# Swapping side chains on a nanobody against a nuclear transport factor 2 family protein

The target is a nuclear transport factor 2 family protein from Flavobacteriaceae, or possibly one domain of it: MNPKKVLAKKYFIAFHNGNINEVHSYLTEDCMVQYGIEKPIKAREFFKQTAVMISTLKFETRNFYTSPNSNKVLVDFSYTTPNTEKDTSKTIDAIDIISFDRNNKIKNITVIPNQ

The starting binder is a nanobody, numbered sequentially along its chain: QVQLQESGGGLVQAGGSLRLSCAAAGRTSSILIVGWFRQAPGKEREFVGTMPWSGSSTYYADSVKGRFIISRDNAKNTVYLQMNSLKPEDTAVYYCAATEYGPLLSYNADYWGQGTQVTVSS

Computed backbone of the complex, before any changes:
């Protein structure tokens, strides 16, 4: 099994369970997160700011993709908003692009929502 | 489309309290996450706290945890920031922000208010 694919799965599970110490164990110190076309921010700041979103949304992982000699793993997933009095839940498809350094630590995460 | 308007800023002595209001108008049922940010002179915009538009879970920056409380009045489509035990370091323009689908971040929100000044004197 590609070790980057295994690490991406572990990261994704830790992230969606809110296990923040475990999440940071998979990252470089200077890991960056980019949401869509927005300015990248440090991963430590991203996880602080998104904690409520993670607790509010339900996530479903579909597949993990990579190719030989790639330093990237693509994650096909969705997240679902809760039902409310005035709105039914919505499911948004998204891709994470997870990039690794030479030491198999995550150095960059790009989140591409299908909106 | 959503419009956000902050109010309630002003001058207060250290140790005092203020409550900021953020009135939301338009298609407010589309809001997923709402929150507060602040920007002090010469500094980057800083996360203060967030909550879901529907529900009650909240998350706060470490610098304000235990002192600031976000709440919501659904009947008025209004989100509040109760600021207690204010310090001079809390002096900033405070912004209300909301997002419909994605994360609410210092540089990523679908809607921003115009801001309200809070000044804490020592």
């Amino acid at each position: 099994m590609n070790p980057k694919k295994v690490l991406a799965k572990k990261y994704f599970i830790a992230f969606h369970n809110g296990n923040i110490n475990e999440v940071h164990s998979y990252l470089t110190e200077d890991c960056m997160v980019q949401y869509g076309i927005e300015k990248p921010i440090k991963a430590r700041e991203f996880f602080k700011q998104t904690a409520v979103m993670i607790s509010t949304l339900k996530f479903e992982t579909r597949n993990f993709y990579t190719s030989p000699n790639s330093n990237k793993v693509l994650v096909d997933f969705s997240y679902t908003t809760p039902n409310t009095e005035k709105d039914t839940s919505k499911t948004i498809d998204a891709i994470d692009i997870i990039s690794f350094d030479r030491n198999n630590k995550i150095k960059n995460i790009t989140v591409i929502p299908n909106q | 489309q959503v419009q956000l308007q902050e109010s309630g800023g002003g001058l207060v002595q250290a140790g005092g309290s203020l409550r900021l209001s953020c009135a939301a108008a338009g298609r407010t049922s589309s809001i997923l996450i709402v929150g507060w940010f602040r920007q002090a002179p010469g500094k980057e915009r800083e996360f203060v706290g967030t909550m879901p538009w529907s529900g009650s879970s909240t998350y706060y920056a470490d610098s304000v945890k235990g002192r600031f409380i976000i709440s919501r009045d659904n009947a008025k489509n209004t989100v509040y920031l109760q600021m207690n035990s204010l310090k001079p370091e809390d002096t900033a323009v405070y912004y209300c922000a909301a997002t419909e689908y994605g994360p609410l971040l210092s540089y990523n929100a679908d809607y921003w208010g115009q801001g309200t000044q809070v000044t804490v004197s020592s």

All structures and effects on binding here are computed estimates that no experiment has tested.

## S29→D

Will S29→D, in CDR1, let the binder engage the target more strongly? No, it is predicted to bind about as strongly. The serine hydrogen-bonds to target D87, whereas the aspartate rests against neighboring K86. Trading a hydrogen bond for a place beside a lysine appears to be an even exchange, and the starting design remains the baseline.

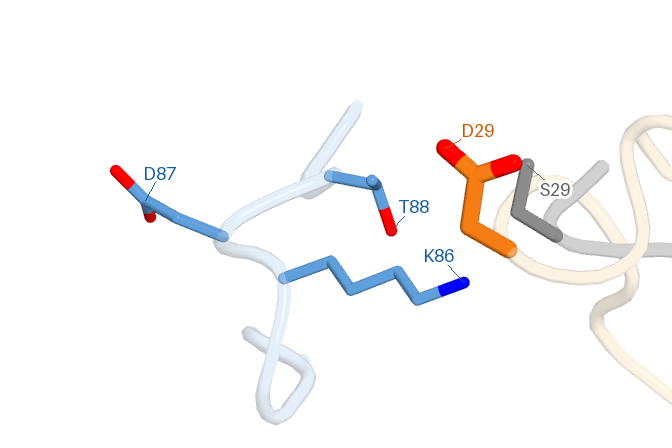
S29→D near target K86, D87 and T88, with the old side chain gray, the new one orange and target residues blue. These views use one predicted model apiece and draw its polar contacts as dashes; the text goes by what most predictions agree on, which may be fewer bonds.

## T50→F

Does the T50→F mutant, changed in CDR2, retain less affinity than the baseline? Yes, it is predicted to retain less. The binder's threonine sits against V52 on a target helix, and with phenylalanine the complex cannot be modeled reliably. The ring may be too bulky for this spot, so threonine stays.

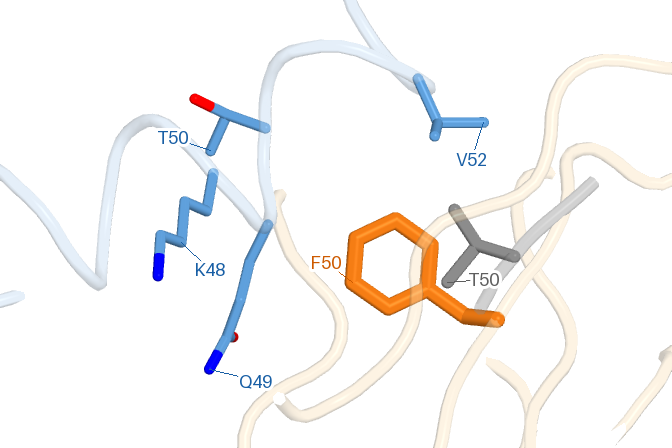
The binder's T50→F swap beside target K48, Q49, T50 and V52.

## T58→N and L104→F

How do T58→N in CDR2 and L104→F in CDR3 together affect recognition of the target? Predicted recognition suffers. In the baseline, T58 only grazes target V52, and L104 only grazes target Q49. The mutant has no dependable placement on the target, and we cannot tell which swap is responsible. Both are dropped.

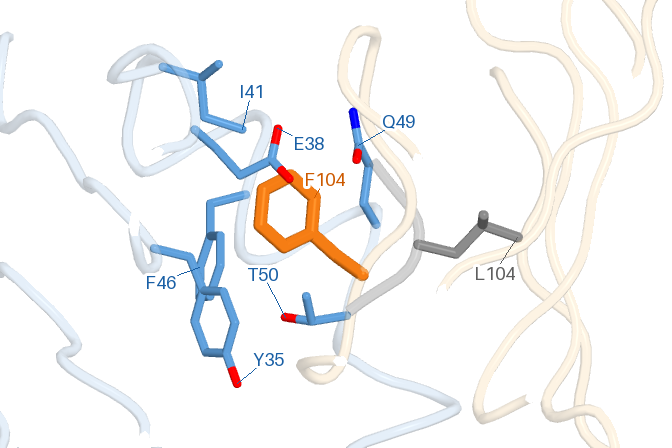
L104→F with target Y35, E38, I41, F46, Q49 and T50.

## P52→L and S57→A

Will the CDR2 pair P52→L and S57→A tighten the binder's hold? No, the modeled hold is weaker. Leucine keeps proline's contact with target V52 and reaches T56, while alanine settles against V52, which serine only brushed.

Elsewhere, binder S30 gains a backbone hydrogen bond to target D87, and binder L105 meets target Y35 and E38. However, binder L32 leaves target L57, and the backbone hydrogen bonds from binder Y101 and S106 to target Y79 and Q49 disappear. The local gains may come at the cost of the wider fit, and neither swap is kept.

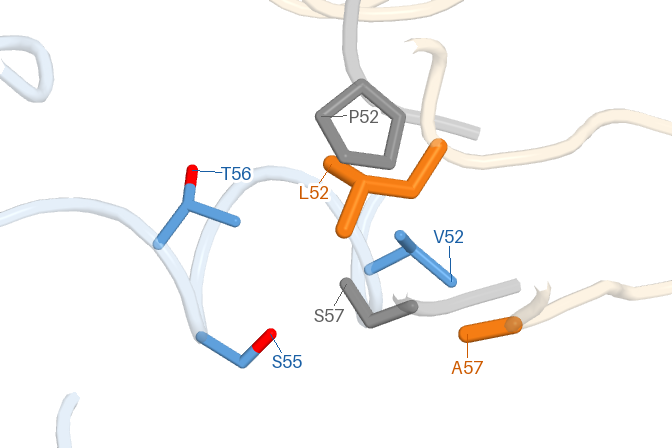
P52→L and S57→A beside target V52, S55 and T56.

## P103→L

Does P103→L, in CDR3, leave the binder with less affinity? Yes, far less by prediction. The proline nestles against target Y35 and M53, and the leucine mutant yields no trustworthy complex. Leucine is also hydrophobic, which suggests that proline's compact shape or its restraint on the backbone is what matters. The baseline stands.

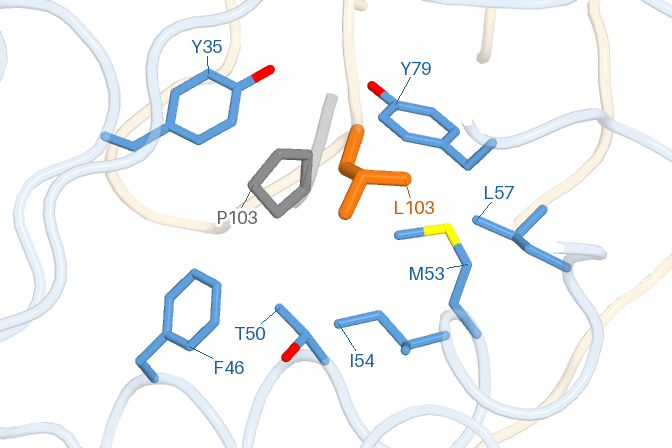
P103→L amid target Y35, F46, T50, M53, I54, L57 and Y79.

## P52→A and T99→S

What happens to recognition with P52→A in CDR2 and T99→S in CDR3? It is predicted to improve. Alanine makes only glancing contact with target V52, where proline sat firmly, and neither residue at binder position 99 touches the target consistently. Binder L32 gains a contact with target P82.

Smaller side chains may let the loops settle differently, but the contacts do little to explain the gain, and neither swap can claim it alone. Both enter the baseline.

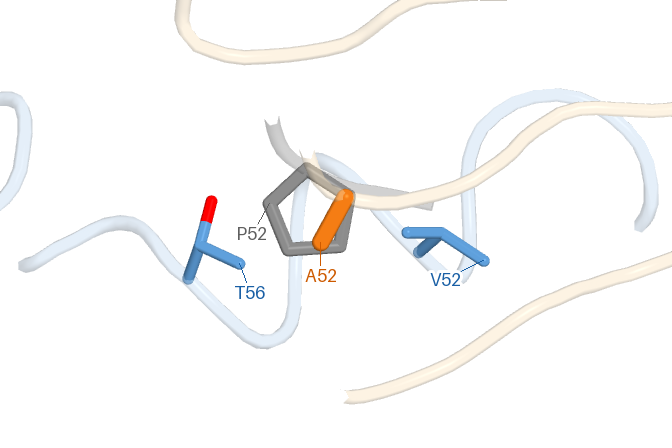
P52→A next to target V52 and T56.

## P103→D and S106→V

Will P103→D with S106→V, both in CDR3, make the binder engage more strongly? No, predicted binding is far weaker. In the baseline, P103 lies against target Y35 and M53, and S106 just reaches target Q49. The mutant's position on the target is uncertain. Putting a charge against that hydrophobic surface is plausibly costly, though the valine could contribute too. Neither is carried forward.

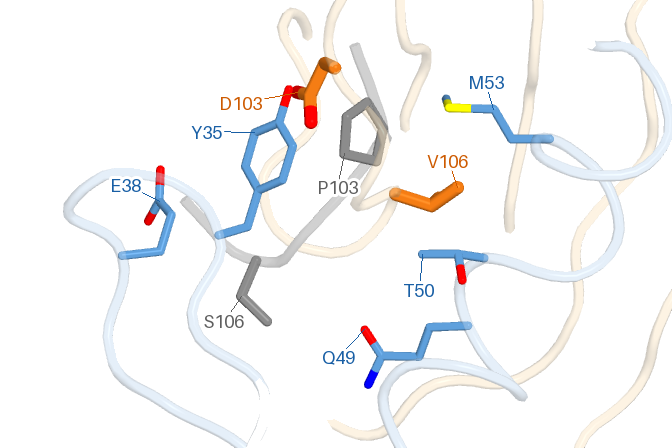
P103→D and S106→V with target Y35, E38, Q49, T50 and M53.

## L32→I

Does the L32→I mutant, changed in CDR1, retain less affinity? No, it is expected to hold more. Both side chains lean on T81 and P82 in a target loop, so the contacts do not explain the difference. Isoleucine branches closer to the backbone and perhaps fits the same surface better. It joins the baseline.

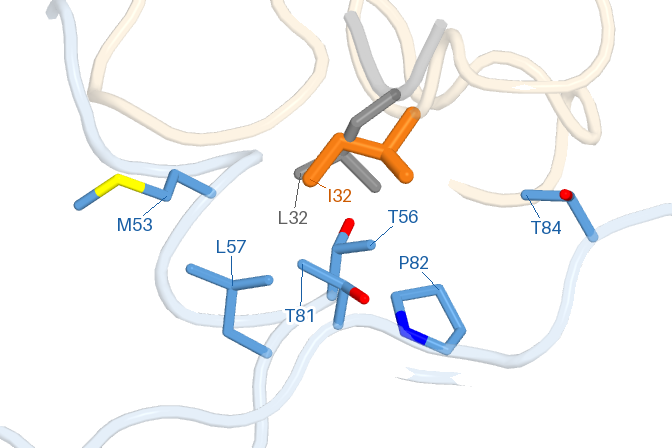
L32→I among target M53, T56, L57, T81, P82 and T84.

## Y107→E

What does Y107→E, in CDR3, do to recognition? Recognition suffers in the model. The tyrosine lies across target E38 and I41, while glutamate merely skims E38 and K39. Binder N108 picks up a contact with E38, but the likely costs are losing the ring against I41 and bringing one acid near another. Tyrosine stays.

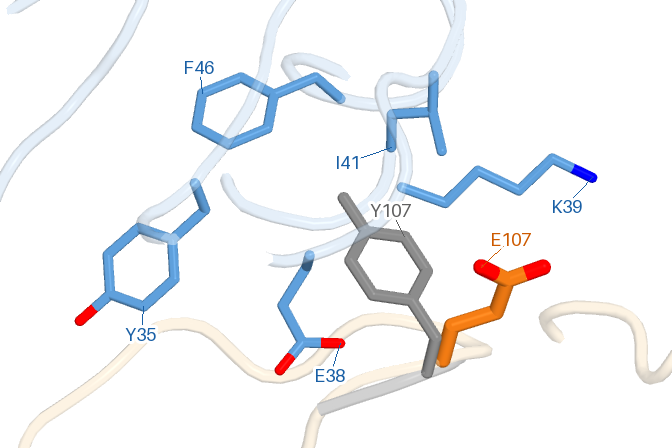
Y107→E near target Y35, E38, K39, I41 and F46.

## Y107→L

Will Y107→L give a stronger grip than the tyrosine? No, the predicted grip is weaker. Leucine touches target E38 and forms a backbone hydrogen bond with it, but it too misses I41. Binder L105 and N108 also engage E38, and P103 meets target T50. Meanwhile binder T50, Y59 and L105 lose target V52, A51 and Q49, respectively.

Since charged and hydrophobic replacements both fall short, the reach of the aromatic ring probably matters. The baseline is unchanged.

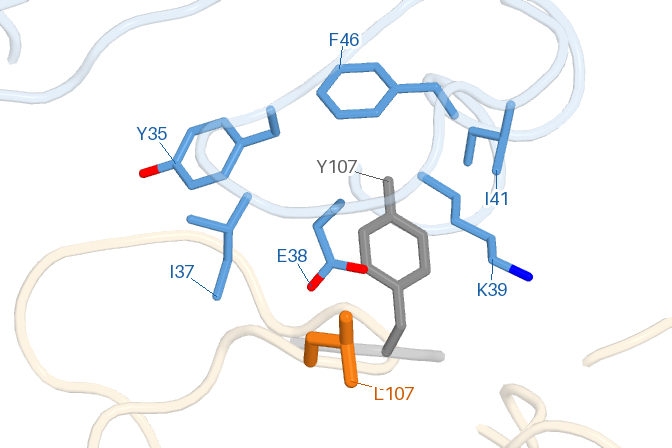
Y107→L near target Y35, I37, E38, K39, I41 and F46.

## R27→K

Does R27→K, in CDR1, cost any affinity? No, predicted affinity is about the same. Lysine, like arginine, forms a salt bridge with target D87 while sitting near the like charge of target K90. Binder S30 loses its backbone hydrogen bond to D87 with little apparent consequence. The baseline keeps arginine.

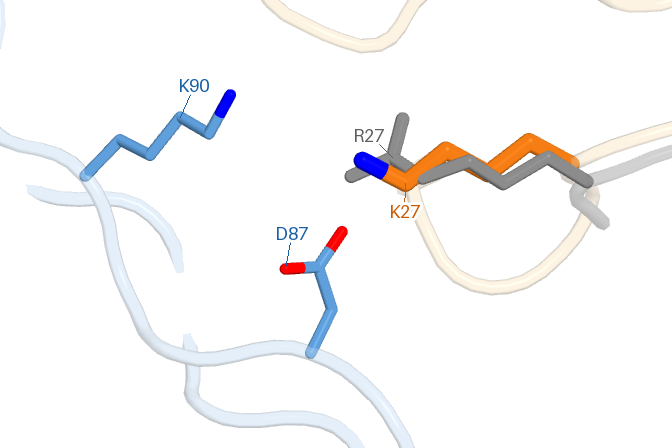
R27→K with target D87 and K90.

## R27→H

And how does R27→H affect recognition? Computed recognition looks essentially the same. Histidine replaces the salt bridge to target D87 with a hydrogen bond, and the close approach of like charges at target K90 goes away. Weaker attraction may be balanced by weaker repulsion, so again arginine stays.

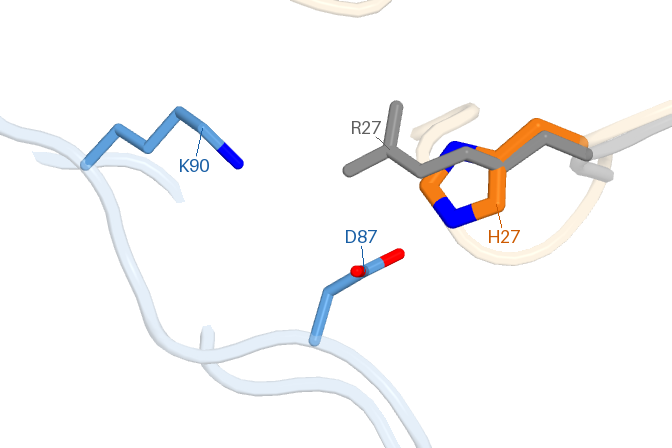
R27→H with target D87 and K90.

## P103→N

Will P103→N let the binder engage more strongly? No, far less strongly according to the prediction. Proline's contacts with target Y35 and M53 give way to a complex that cannot be placed with confidence. Hydrophobic and neutral polar replacements have now each fared badly alone, as has an acidic one in a pair. Proline's ring probably both shapes CDR3 and fits this surface, and it remains.

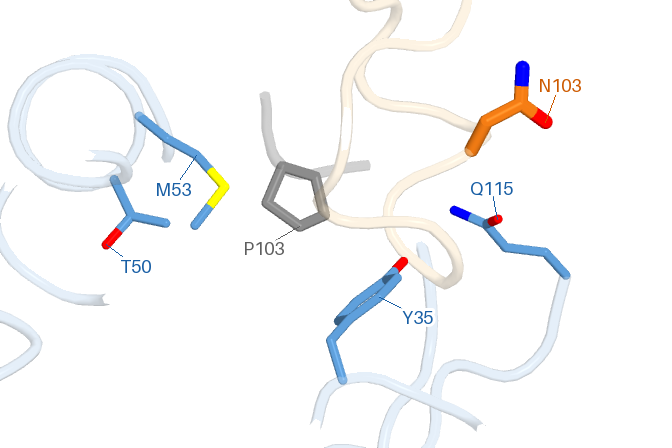
P103→N laid onto the earlier design's pose, with target Y35, T50, M53 and Q115.

## Y59→I

Does the Y59→I mutant, changed in CDR2, retain less affinity? No, it is predicted to retain about the same. Tyrosine rests on target K48 and A51, whereas isoleucine shifts to V52, which binder T50 then stops touching. This stretch of helix seems to accept either arrangement, and the baseline keeps tyrosine.

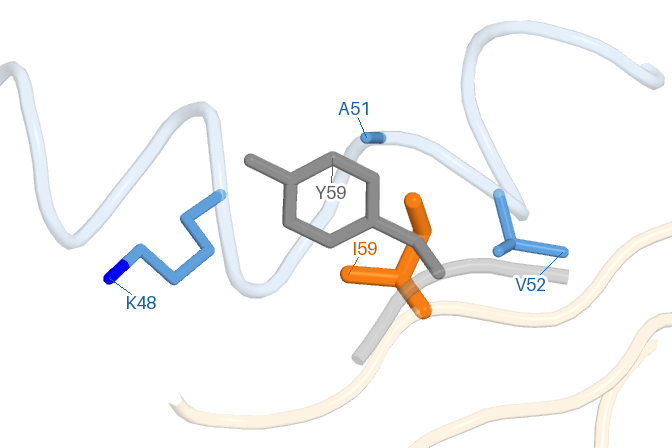
Y59→I beside target K48, A51 and V52.

## N108→Y

What is the effect of N108→Y, in CDR3, on recognition? Modeled recognition improves. Asparagine touches target Y35, and tyrosine keeps that contact while extending to E38. The broad ring probably covers more of the surface, with a hydroxyl that suits its partly polar character. This mutant becomes the baseline.

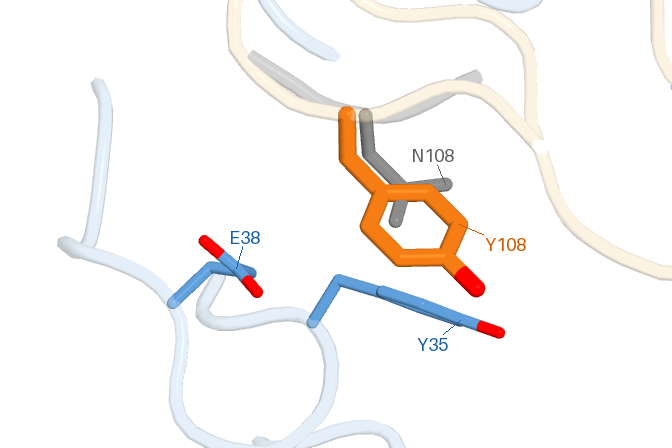
N108→Y with target Y35 and E38.

## G102→Y

Will a tyrosine from G102→Y, also in CDR3, strengthen binding? No, it is expected to weaken it greatly. Glycine lies in light contact with target Y35, M53 and Y79, but the tyrosine ends up against P113 instead. Binder I33 loses target T56, and binder Y107 loses target I41. There may be no room for a ring where the loop runs so close to the target, so glycine stays.

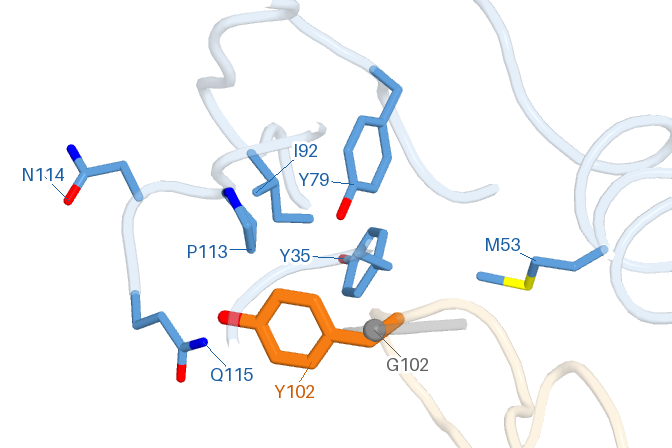
G102→Y with target Y35, M53, Y79, I92, P113, N114 and Q115.

## L105→Y

Does the L105→Y mutant, changed in CDR3, retain less affinity? No, it is predicted to hold more. Leucine touches target F46, while tyrosine spans Y35, I41, F46 and Q49. Binder I32 also gains target M53, although binder I33 and Y59 lose target T56 and A51. The ring seems to fill a largely aromatic and hydrophobic patch that leucine only partly covers, and it enters the baseline.

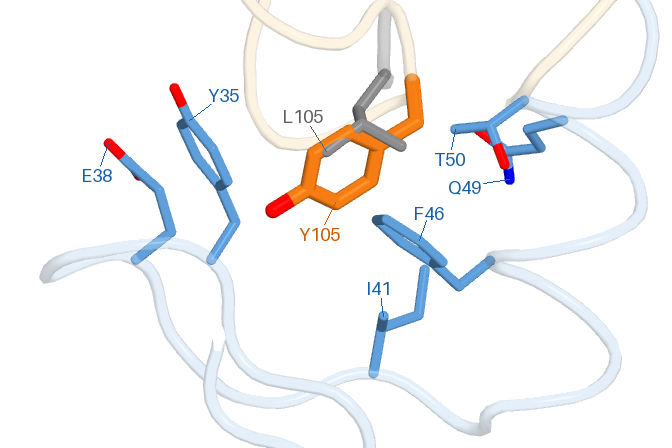
L105→Y amid target Y35, E38, I41, F46, Q49 and T50.

## I33→A

How does I33→A, in CDR1, affect recognition? Predicted recognition is essentially unchanged. Isoleucine contacts target V52 and M53, and alanine keeps only M53. Binder S99 now reaches M53 and binder P103 reaches target F46, which may make up for the lost bulk. The baseline keeps isoleucine.

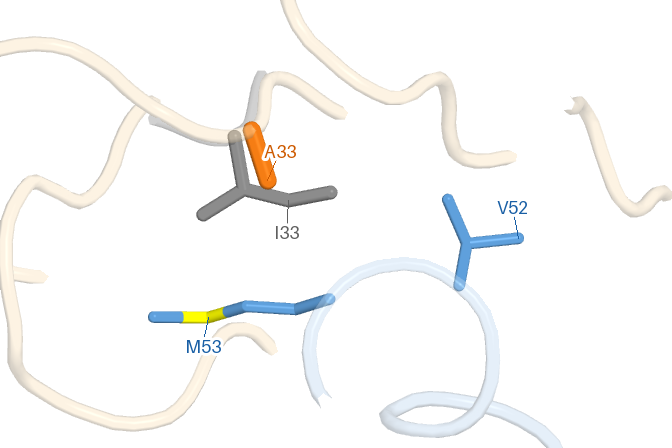
I33→A beside target V52 and M53.

## The resulting design

The best design overall carries L32→I, P52→A, T99→S, L105→Y and N108→Y. It is predicted to bind far better than the starting nanobody, and its interface is modeled with confidence.

Its sequence is: QVQLQESGGGLVQAGGSLRLSCAAAGRTSSIIIVGWFRQAPGKEREFVGTMAWSGSSTYYADSVKGRFIISRDNAKNTVYLQMNSLKPEDTAVYYCAASEYGPLYSYYADYWGQGTQVTVSS

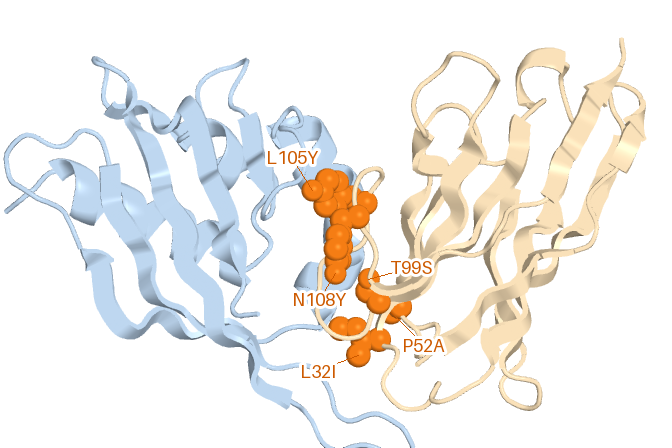
The whole final complex, with the target pale blue, the binder pale orange and side chains that differ from the start as orange spheres.

## What does this target want from a binder?

The predictions favor aromatic coverage of the target surface formed by Y35, E38, I41, F46 and Q49, supplied by tyrosines at binder positions 105, 107 and 108. Beside them, they favor glycine at 102 and proline at 103, where the loop hugs target Y35. Binder Y101 lies against target K90 and I92, and backbone hydrogen bonds link Y101 and S106 to target Y79 and Q49, though neither residue is tested alone.

Toward target M53, T81 and P82, isoleucine is preferred to leucine at binder position 32. Near target V52, modest side chains seem to suit: threonine at 50 and alanine at 52, the latter supported only together with S99. The tested swaps at binder positions 27, 29, 33 and 59 make little predicted difference. Framework residues complete the modeled interface, with F47 against target Q49 and salt bridges from E44 and R72 to target K39 and E85.

The predictions argue against replacing P103, putting a large ring at binder position 50 or 102, or giving up the ring at 107. Added bulk is favored where it extends across the patch around target Y35 while the close fit of CDR3 is preserved.